Shaping a minibinder against dihydropteridine reductase

An exposed strand edge flanked by helices poses a double chemical problem: a partner must satisfy backbone hydrogen bonds while also covering greasy side chains and accommodating the charges among them. Dihydropteridine reductase from Suessiales offers such a site to a 77-residue minibinder. Every structure and effect described here comes from computational prediction, and none has been confirmed by experiment.

Target sequence: MAMVESSVYSSIVAAYVSAHMLRSGGLLILPGAAAAWSPTAWSLPYGAAKVAVHHLVRSLAENSLPGSAKTIGLAPQILDTAQNRQAMPDADVSTWATLDEVAEQIESWCGDPEAVQTGHVYLIDKKPGLKATFEARKPL

Starting binder: MDVIIAFSEEDFQEFLEIFLRFLKLKVRNGRKVRPRPVPVDDGNYDPEDTLKEALERSKKNDFTEEEIDEMIEEARR

A model of the two together, with the target as the first chain:
């Protein structure tokens, strides 16, 4: 049950807080995962929880927040963090999106809110030698 | 634009650092940043407690790059 509490309840609480604090034209970002679009036999609780988070993104976008606020998810694969490098010291990090790339994309959405596709979860992908990409996908 | 970035315990380190790096970009660009809800990293999912804390934190919107750099260093530990 800890996975449901840590993933799903936190997103529900974030939705509640957003309904009270987010100004018109605001953006709520929920923590998805690329794994939610495929079976996760290696971790049933993780996959189920992230599918639930993706569903919350879709549900909140159906006029559940005040004003013209938008809800999206971010679905990372492996991000280039100190923790991931320590856990996978032999991995080729050229396919890991950086945290700066993600932060820059969020800032870009703030500057161009009409480009934000509400109700979608953005898959983060990185090819060697290229900037990370952010592809809007519908939840399952 | 207001931006709220949600975290969970299992995503906390990555999304906290993403948020801090985003905050640093907003400070560098000369714009005040908007507060975000406090992540529930101790298992307290009470929405009213979280809302009260988020409102209290929203009173500070003049972070410096130095303050943010310190927060990033703490998040990496």
């Amino acid at each position: 049950m800890a996975m449901v509490e840590s993933s799903v309840y936190s997103s529900i609480v974030a939705a509640y807080v957003s309904a009270h604090m987010l100004r018109s034209g605001g953006l709520l970002i929920l923590p998805g995962a690329a794994a939610a679009w495929s079976p996760t036999a290696w971790s049933l609780p993780y996959g189920a929880a992230k599918v639930a988070v993706h569903h919350l993104v879709r549900s909140l976008a159906e006029n559940s927040l005040p004003g013209s606020a938008k809800t999206i998810g971010l679905a990372p694969q492996i991000l280039d963090t100190a923790q991931n490098r320590q856990a996978m010291p032999d991995a080729d990090v050229s396919t890991w999106a950086t945290l700066d790339e993600v932060a820059e994309q969020i800032e870009s959405w703030c500057g161009d809110p009409e480009a934000v596709q509400t109700g979608h979860v953005y898959l983060i992908d990185k090819k060697p030698g290229l900037k990370a990409t952010f592809e809007a996908r519908k939840p399952l | 634009m207001d931006v709220i970035i949600a975290f969970s315990e299992e995503d906390f380190q990555e999304f906290l650092e993403i948020f801090l790096r985003f905050l640093k970009l907003k400070v560098r660009n000369g714009r005040k940043v908007r507060p975000r809800p406090v992540p529930v990293d101790d298992g307290n999912y009470d929405p009213e407690d979280t809302l009260k804390e988020a409102l209290e934190r929203s009173k500070k919107n003049d972070f410096t790059e130095e303050e943010i750099d310190e927060m990033i260093e703490e998040a990496r530990r």

The binder's first strand pairs with target L27 and I29. Its first helix lies against the target helix running from L99 to C110, and its second against target V13 to M21. Each design makes one or more swaps in the parent sequence, meaning the best binder so far, and is compared with it.

The first design swaps R to I at position 36, in the binder's second strand, where arginine has no steady contact. The predicted interaction with the target benefits greatly, and this becomes the parent sequence. I36 packs against target M21, and binder R34 gains a hydrogen bond to that residue's backbone. A branched hydrocarbon probably suits both the strand and the greasy methionine better than a flexible, charged chain.

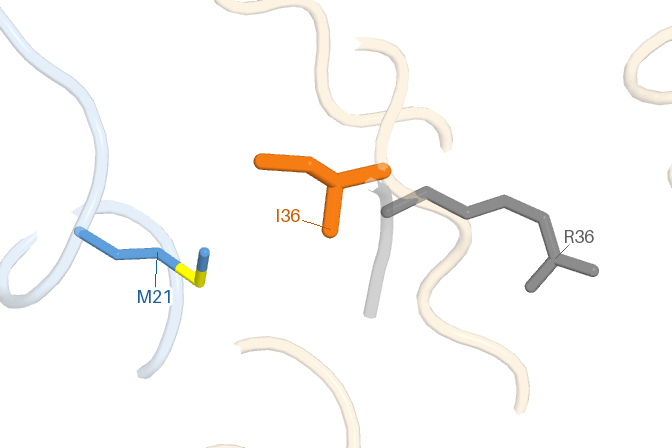
R to I at position 36 beside target M21, with the old side chain gray, the new one orange and target residues blue. Each close-up shows one of several predicted models, with close polar atoms joined by dashes; the text follows the consensus of the predictions, so the two can differ.

The next design combines E to D at position 10, V to M at 33 and I to V at 36. Loop residue E10 reaches target S7 and K50, while V33 touches target C110 and I36 target M21. With these swaps, predicted contact with the target should persist essentially unchanged, so the parent sequence stays. Both hydrophobic contacts survive. The shorter D10 keeps the hydrogen bond to target S7 but loses the K50 salt bridge, which appears dispensable in this combination.

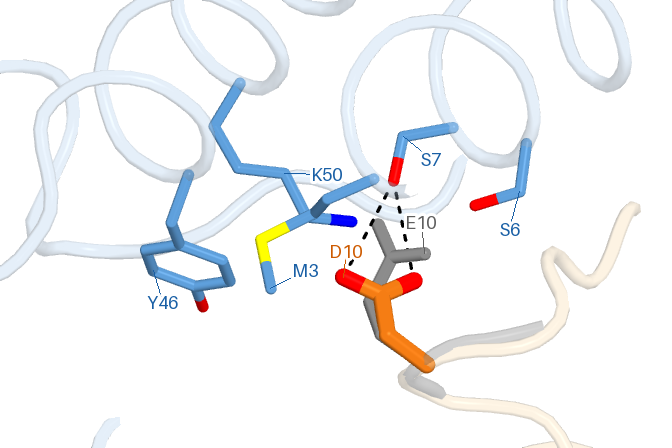
E to D at position 10, with target M3, S6, S7, Y46 and K50.

Position 15, in the first helix, goes from F to M, replacing a ring that rests on target P31 and L74. Modelled engagement of the target holds level, and the swap is not kept. Methionine reaches only P31, but may supply enough nonpolar surface to stand in for the ring.

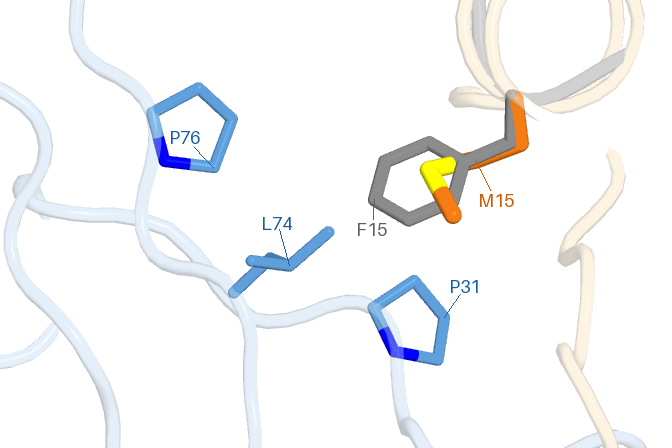
F to M at position 15, with target P31, L74 and P76.

Next door, E to V at position 14 removes a glutamate that lies against target L79 and T81 and hydrogen-bonds to N84. Predicted binding is on par with that of the parent sequence, which is retained. Valine merely grazes target L79, T81 and L99, suggesting that the glutamate's contacts contribute little overall.

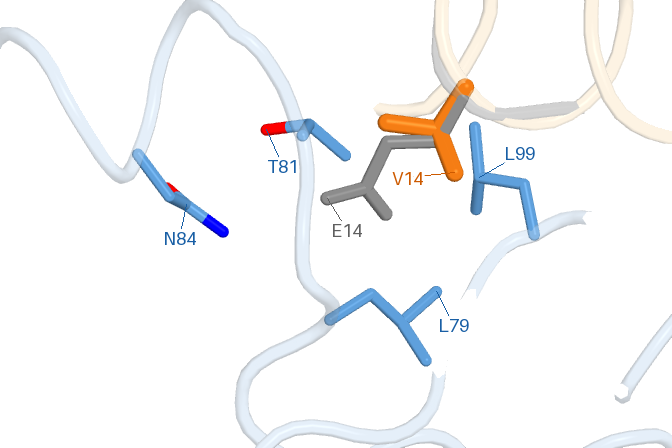
E to V at position 14, with target L79, T81, N84 and L99.

Another design joins V to A at position 3, D to L at 11 and I to V at 36. V3 brushes target L27, I29, I106 and C110, D11 forms a salt bridge with target K50, and I36 covers target M21. Should the binder carry these swaps, its predicted affinity falls sharply, so they are dropped. A3 reaches less of the hydrophobic patch, and L11 trades the salt bridge for a glancing touch on target P31. V36 still meets M21 and was tolerated earlier, making the other two swaps likelier causes.

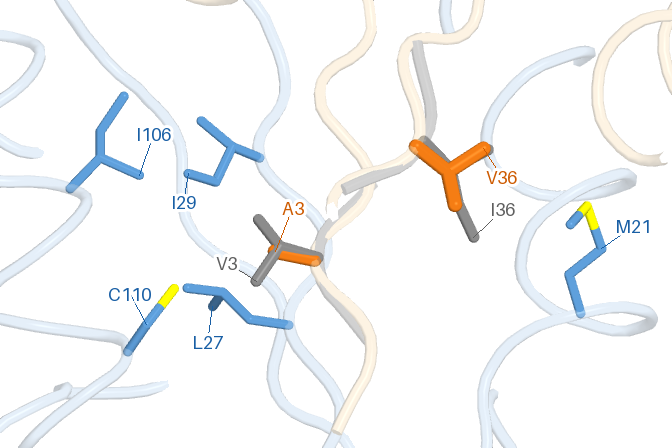
V to A at position 3 and I to V at 36, with target M21, L27, I29, I106 and C110.

In the third helix, A to V at position 75 alters a residue with no steady target contact. With valine in place, the binder is predicted to outbind the parent sequence, and it takes over that role. V75 makes no steady contact either, so the contacts do not explain the gain.

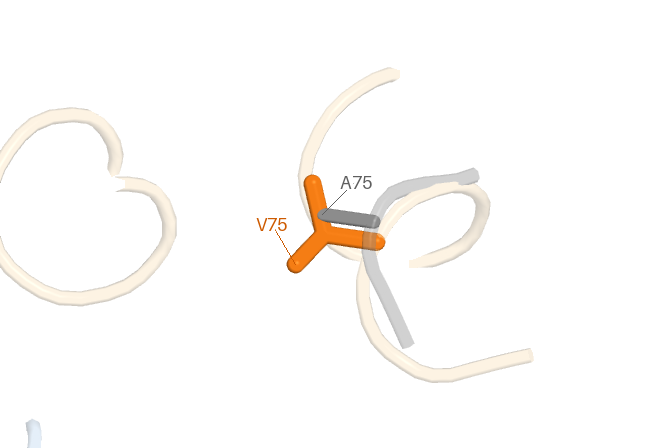
A to V at position 75, with no target residue close enough to draw.

The following design has I to R at position 36, T to V at 50 and V to A at 75. I36 sits on target M21, T50 on target V13 and V17, and V75 on nothing steadily. The predicted interaction suffers badly, and the design is discarded. No reliable bound arrangement emerges. Undoing both earlier gains plausibly contributes, but the effect of V50 cannot be separated out.

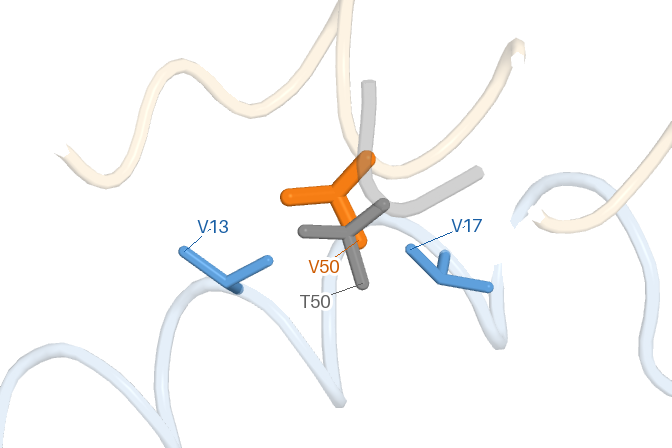
T to V at position 50, with target V13 and V17.

At the end of the first helix, N to K at position 29 replaces a hydrogen-bond partner of target E107. When this swap is applied, modelled contact should weaken, so asparagine stays. Lysine lies against E107 and forms a salt bridge, which looks favorable on paper. An exposed charge pair may not repay the cost of immobilizing a long side chain.

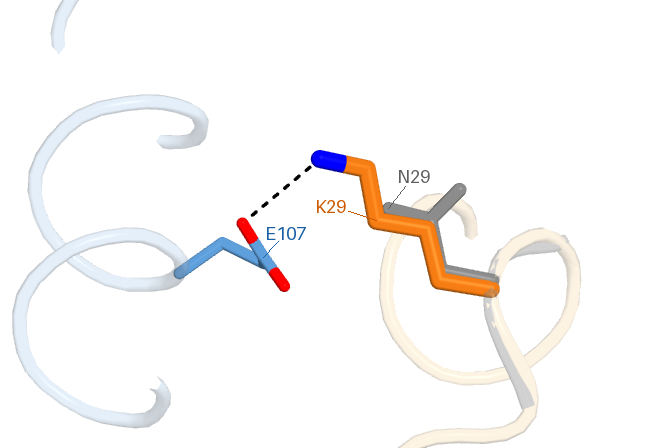
N to K at position 29, with target E107.

In the second helix, E to S at position 48 changes a residue that both leans on and hydrogen-bonds to target Y16. Predicted engagement wanes, and the swap is set aside. Serine scarcely reaches the tyrosine, and binder Y45 loses its packing on target S6. Glutamate's length probably matters as well as its polar tip.

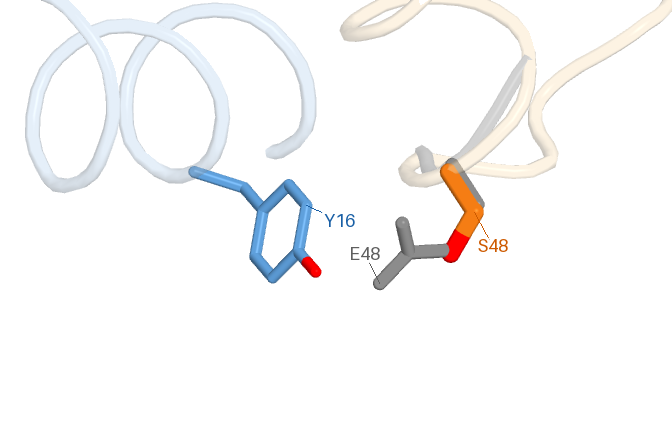
E to S at position 48, with target Y16.

The next design makes L to E at position 25, R to V at 34 and A to S at 54. L25 lies across target A103, E104 and E107, R34 bonds to the target M21 backbone, and A54 skims target V17 and M21. Computed binding is much weaker than that of the parent sequence, which stands. The complex has no dependable pose. Placing a carboxylate beside two target glutamates is a plausible problem, though any of the swaps could contribute.

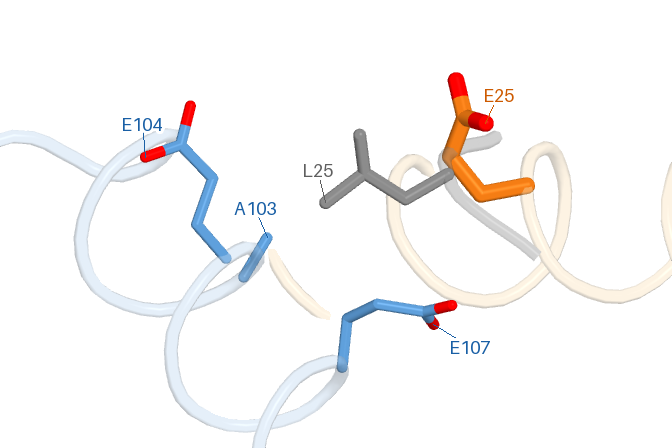
L to E at position 25, with target A103, E104 and E107.

R to L at position 34 comes alone, replacing an arginine that bonds to the target M21 backbone but sits near the like charge of target R23. Should the binder carry leucine, its affinity is expected to fall, so arginine is kept. L34 makes no steady contact, and binder R31 and V33 lose packing on target E107 and C110, respectively. The hydrogen bond seems to outweigh the repulsion.

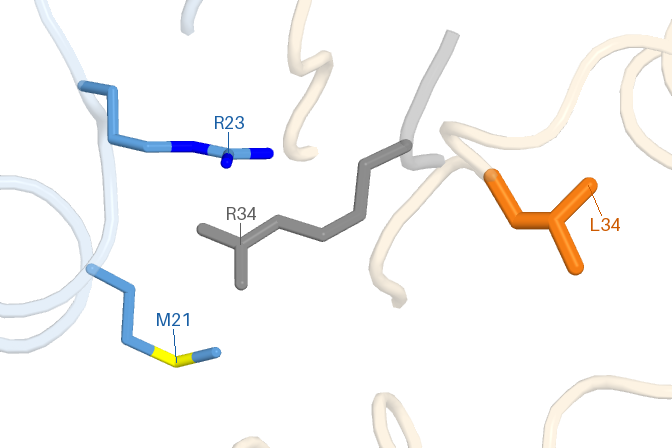
R to L at position 34, with target M21 and R23.

Then come I to R at position 18, F to R at 22 and R to E at 31. I18 contacts target L99 and V102, F22 covers target I106, E107 and C110, and R31 touches target C110 and pairs with E107. The binder is predicted to underperform the parent sequence by a wide margin, and the swaps are dropped. The pose shifts, with the new arginines forming salt bridges among target D100, E104 and E107, while E31 finds no partner. Those bridges apparently cannot make up for the combined losses, including packing on target V102, I106 and C110.

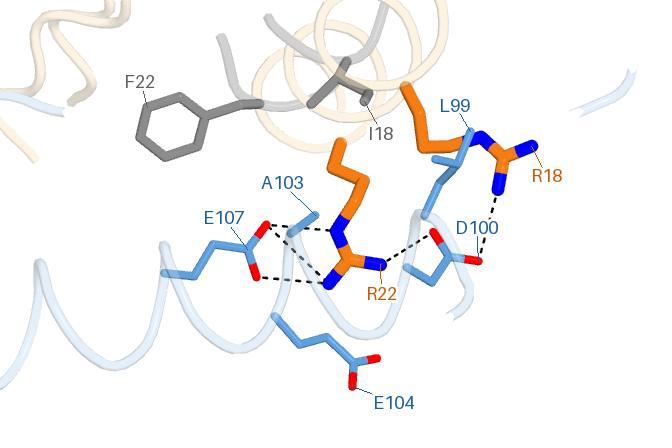
F to R at position 22 and I to R at 18, with the old binder laid onto the new pose near target L99, D100, A103, E104 and E107.

A to W at position 54 enlarges a second-helix residue that lightly touches target V17 and M21. The modelled interaction suffers heavily, and alanine remains. Tryptophan only grazes M21, and binder Y45 loses a hydrogen bond to the target E5 backbone. The ring may disturb how the helix sits, a cost that new third-helix contacts with target A82 and Q83 do not offset.

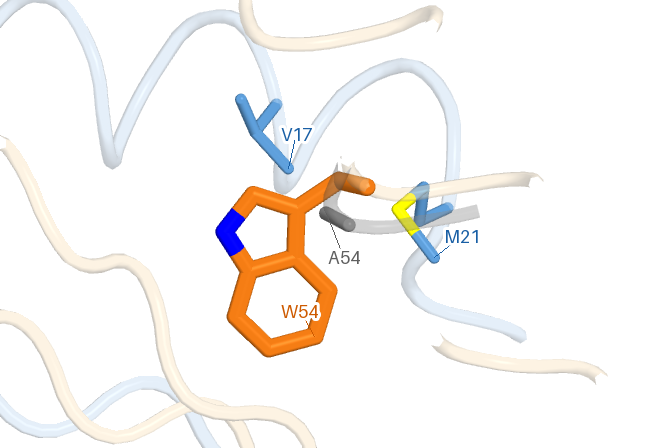
A to W at position 54, with target V17 and M21.

Another design combines D to V at position 11, Q to L at 13 and L to V at 55. D11 meets target P31 and K50, Q13 hydrogen-bonds to target Q83, and L55 rests on target M21. Predicted contact should weaken with these swaps, and none is kept. V55 still touches M21, but the K50 salt bridge and Q83 bond vanish, as do binder E10's bonds to target S6 and S7. Lost polar pairing is a likely cause.

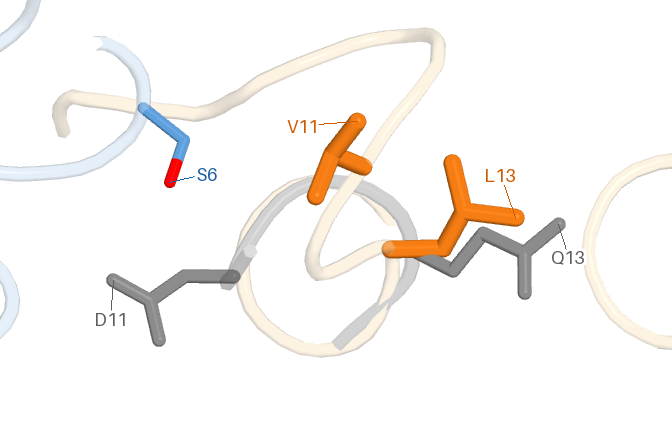
D to V at position 11 and Q to L at 13, with the old binder laid onto the new pose near target S6.

Next are A to G at position 6, R to Y at 21 and L to Q at 55. A6 pairs through its backbone with target I29, R21 lies on target L99 and forms a salt bridge with D100, and L55 contacts target M21. Modelled engagement declines, leaving the parent sequence in place. Strand pairing and packing persist, but Y21 cannot form the salt bridge and Q55 offers M21 a more polar neighbor. Either could account for the decline.

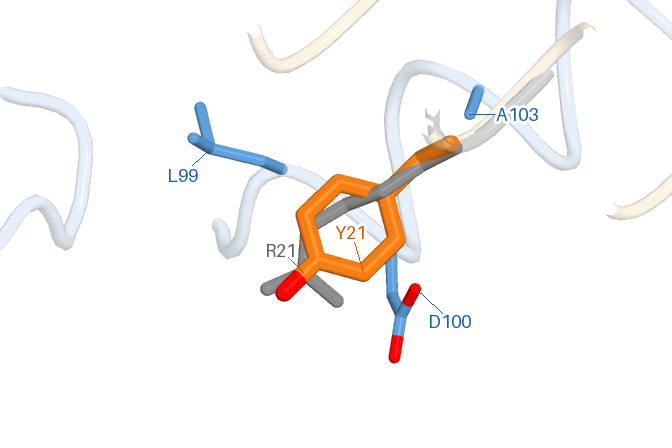
R to Y at position 21, with target L99, D100 and A103.

A to G at position 6 also appears with R to M at 31 and T to Y at 50. The old residues meet target I29, target E107 and C110, and target V13 and V17, respectively. Predicted binding is stronger than that of the parent sequence, and all three swaps are carried forward. G6 preserves the strand pairing, M31 keeps its packing without the salt bridge, and Y50 rests on target V13. Binder V75 and R76 also reach target Q83 and A82. The added nonpolar surface may help, but no swap can be credited individually.

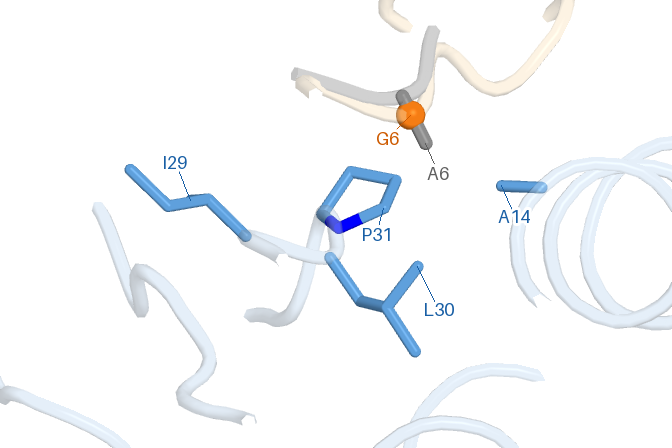
A to G at position 6, with target A14, I29, L30 and P31.

F to N at position 22 replaces the ring covering target I106, E107 and C110. Should the binder carry asparagine, its computed affinity drops steeply, so phenylalanine stays. N22 hardly touches target A103 and E107, and binder M31 and V33 both lose target C110. The ring probably anchors a hydrophobic cluster, consistent with the poor result of the design containing arginine here.

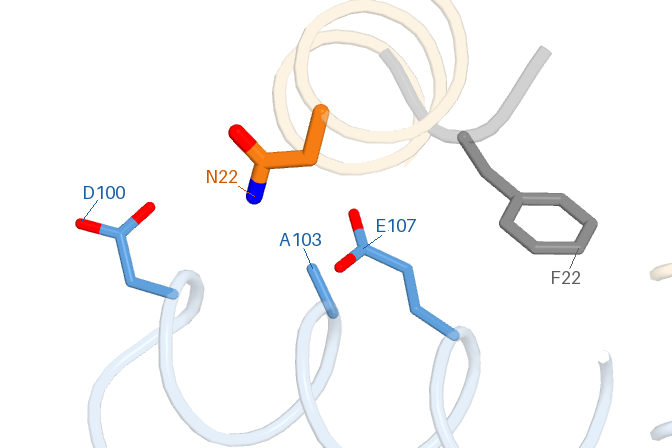
F to N at position 22, with the old binder laid onto the new pose near target D100, A103 and E107.

A further design has I to L at position 4, D to V at 11 and F to I at 15. I4 nestles among target V17, S18, L22 and L28, D11 pairs with target K50, and F15 covers target P31 and L74. This binder is predicted to underperform the parent sequence and is not kept. L4 retains its strand pairing but exchanges target S18 and L22 for A14, V11 contacts nothing steadily, and I15 barely meets P31. Every design replacing D11 fares worse, although always alongside other swaps.

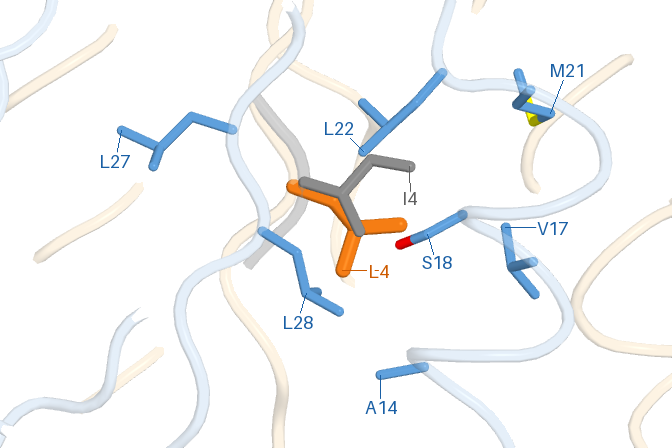
I to L at position 4, with target A14, V17, S18, M21, L22, L27 and L28.

The best design overall carries G6, M31, I36, Y50 and V75. It has a confidently modelled interface and is predicted to bind far better than the starting binder.

Final binder: MDVIIGFSEEDFQEFLEIFLRFLKLKVRNGMKVRPIPVPVDDGNYDPEDYLKEALERSKKNDFTEEEIDEMIEEVRR

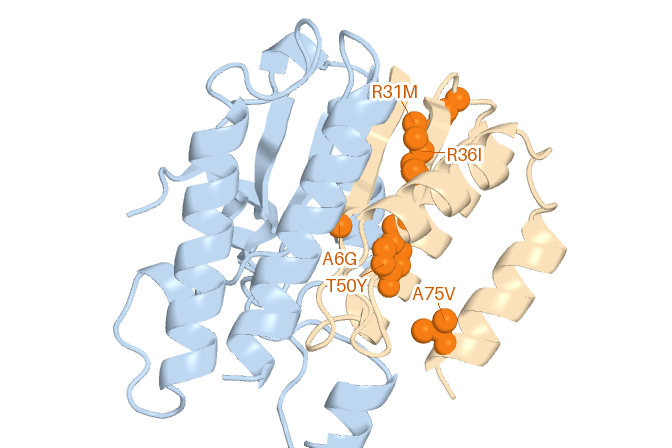
The final complex, with the target pale blue, the binder pale orange and side chains that differ from the start as orange spheres.

For this target, the predictions favor a strand paired with target L27 and I29, supported by hydrophobic side chains on both flanks. The clearest needs are a branched nonpolar residue at binder position 36 against target M21 and a large hydrophobe, here F22, against target I106 and C110. Binder I4, I18, L25 and L51 extend this packing, though none is tested alone.

Among polar residues, the predictions favor binder R34 for the target M21 backbone, E48 for target Y16 and N29 for target E107. Less certainly, they favor D11 for target K50 and R21 for target D100. Positions 14 and 15 tolerate valine and methionine, respectively, while V75 helps for reasons that remain unclear. They disfavor a bulky ring at position 54, polar or charged residues at 22, and salt bridges gained at the expense of hydrophobic packing.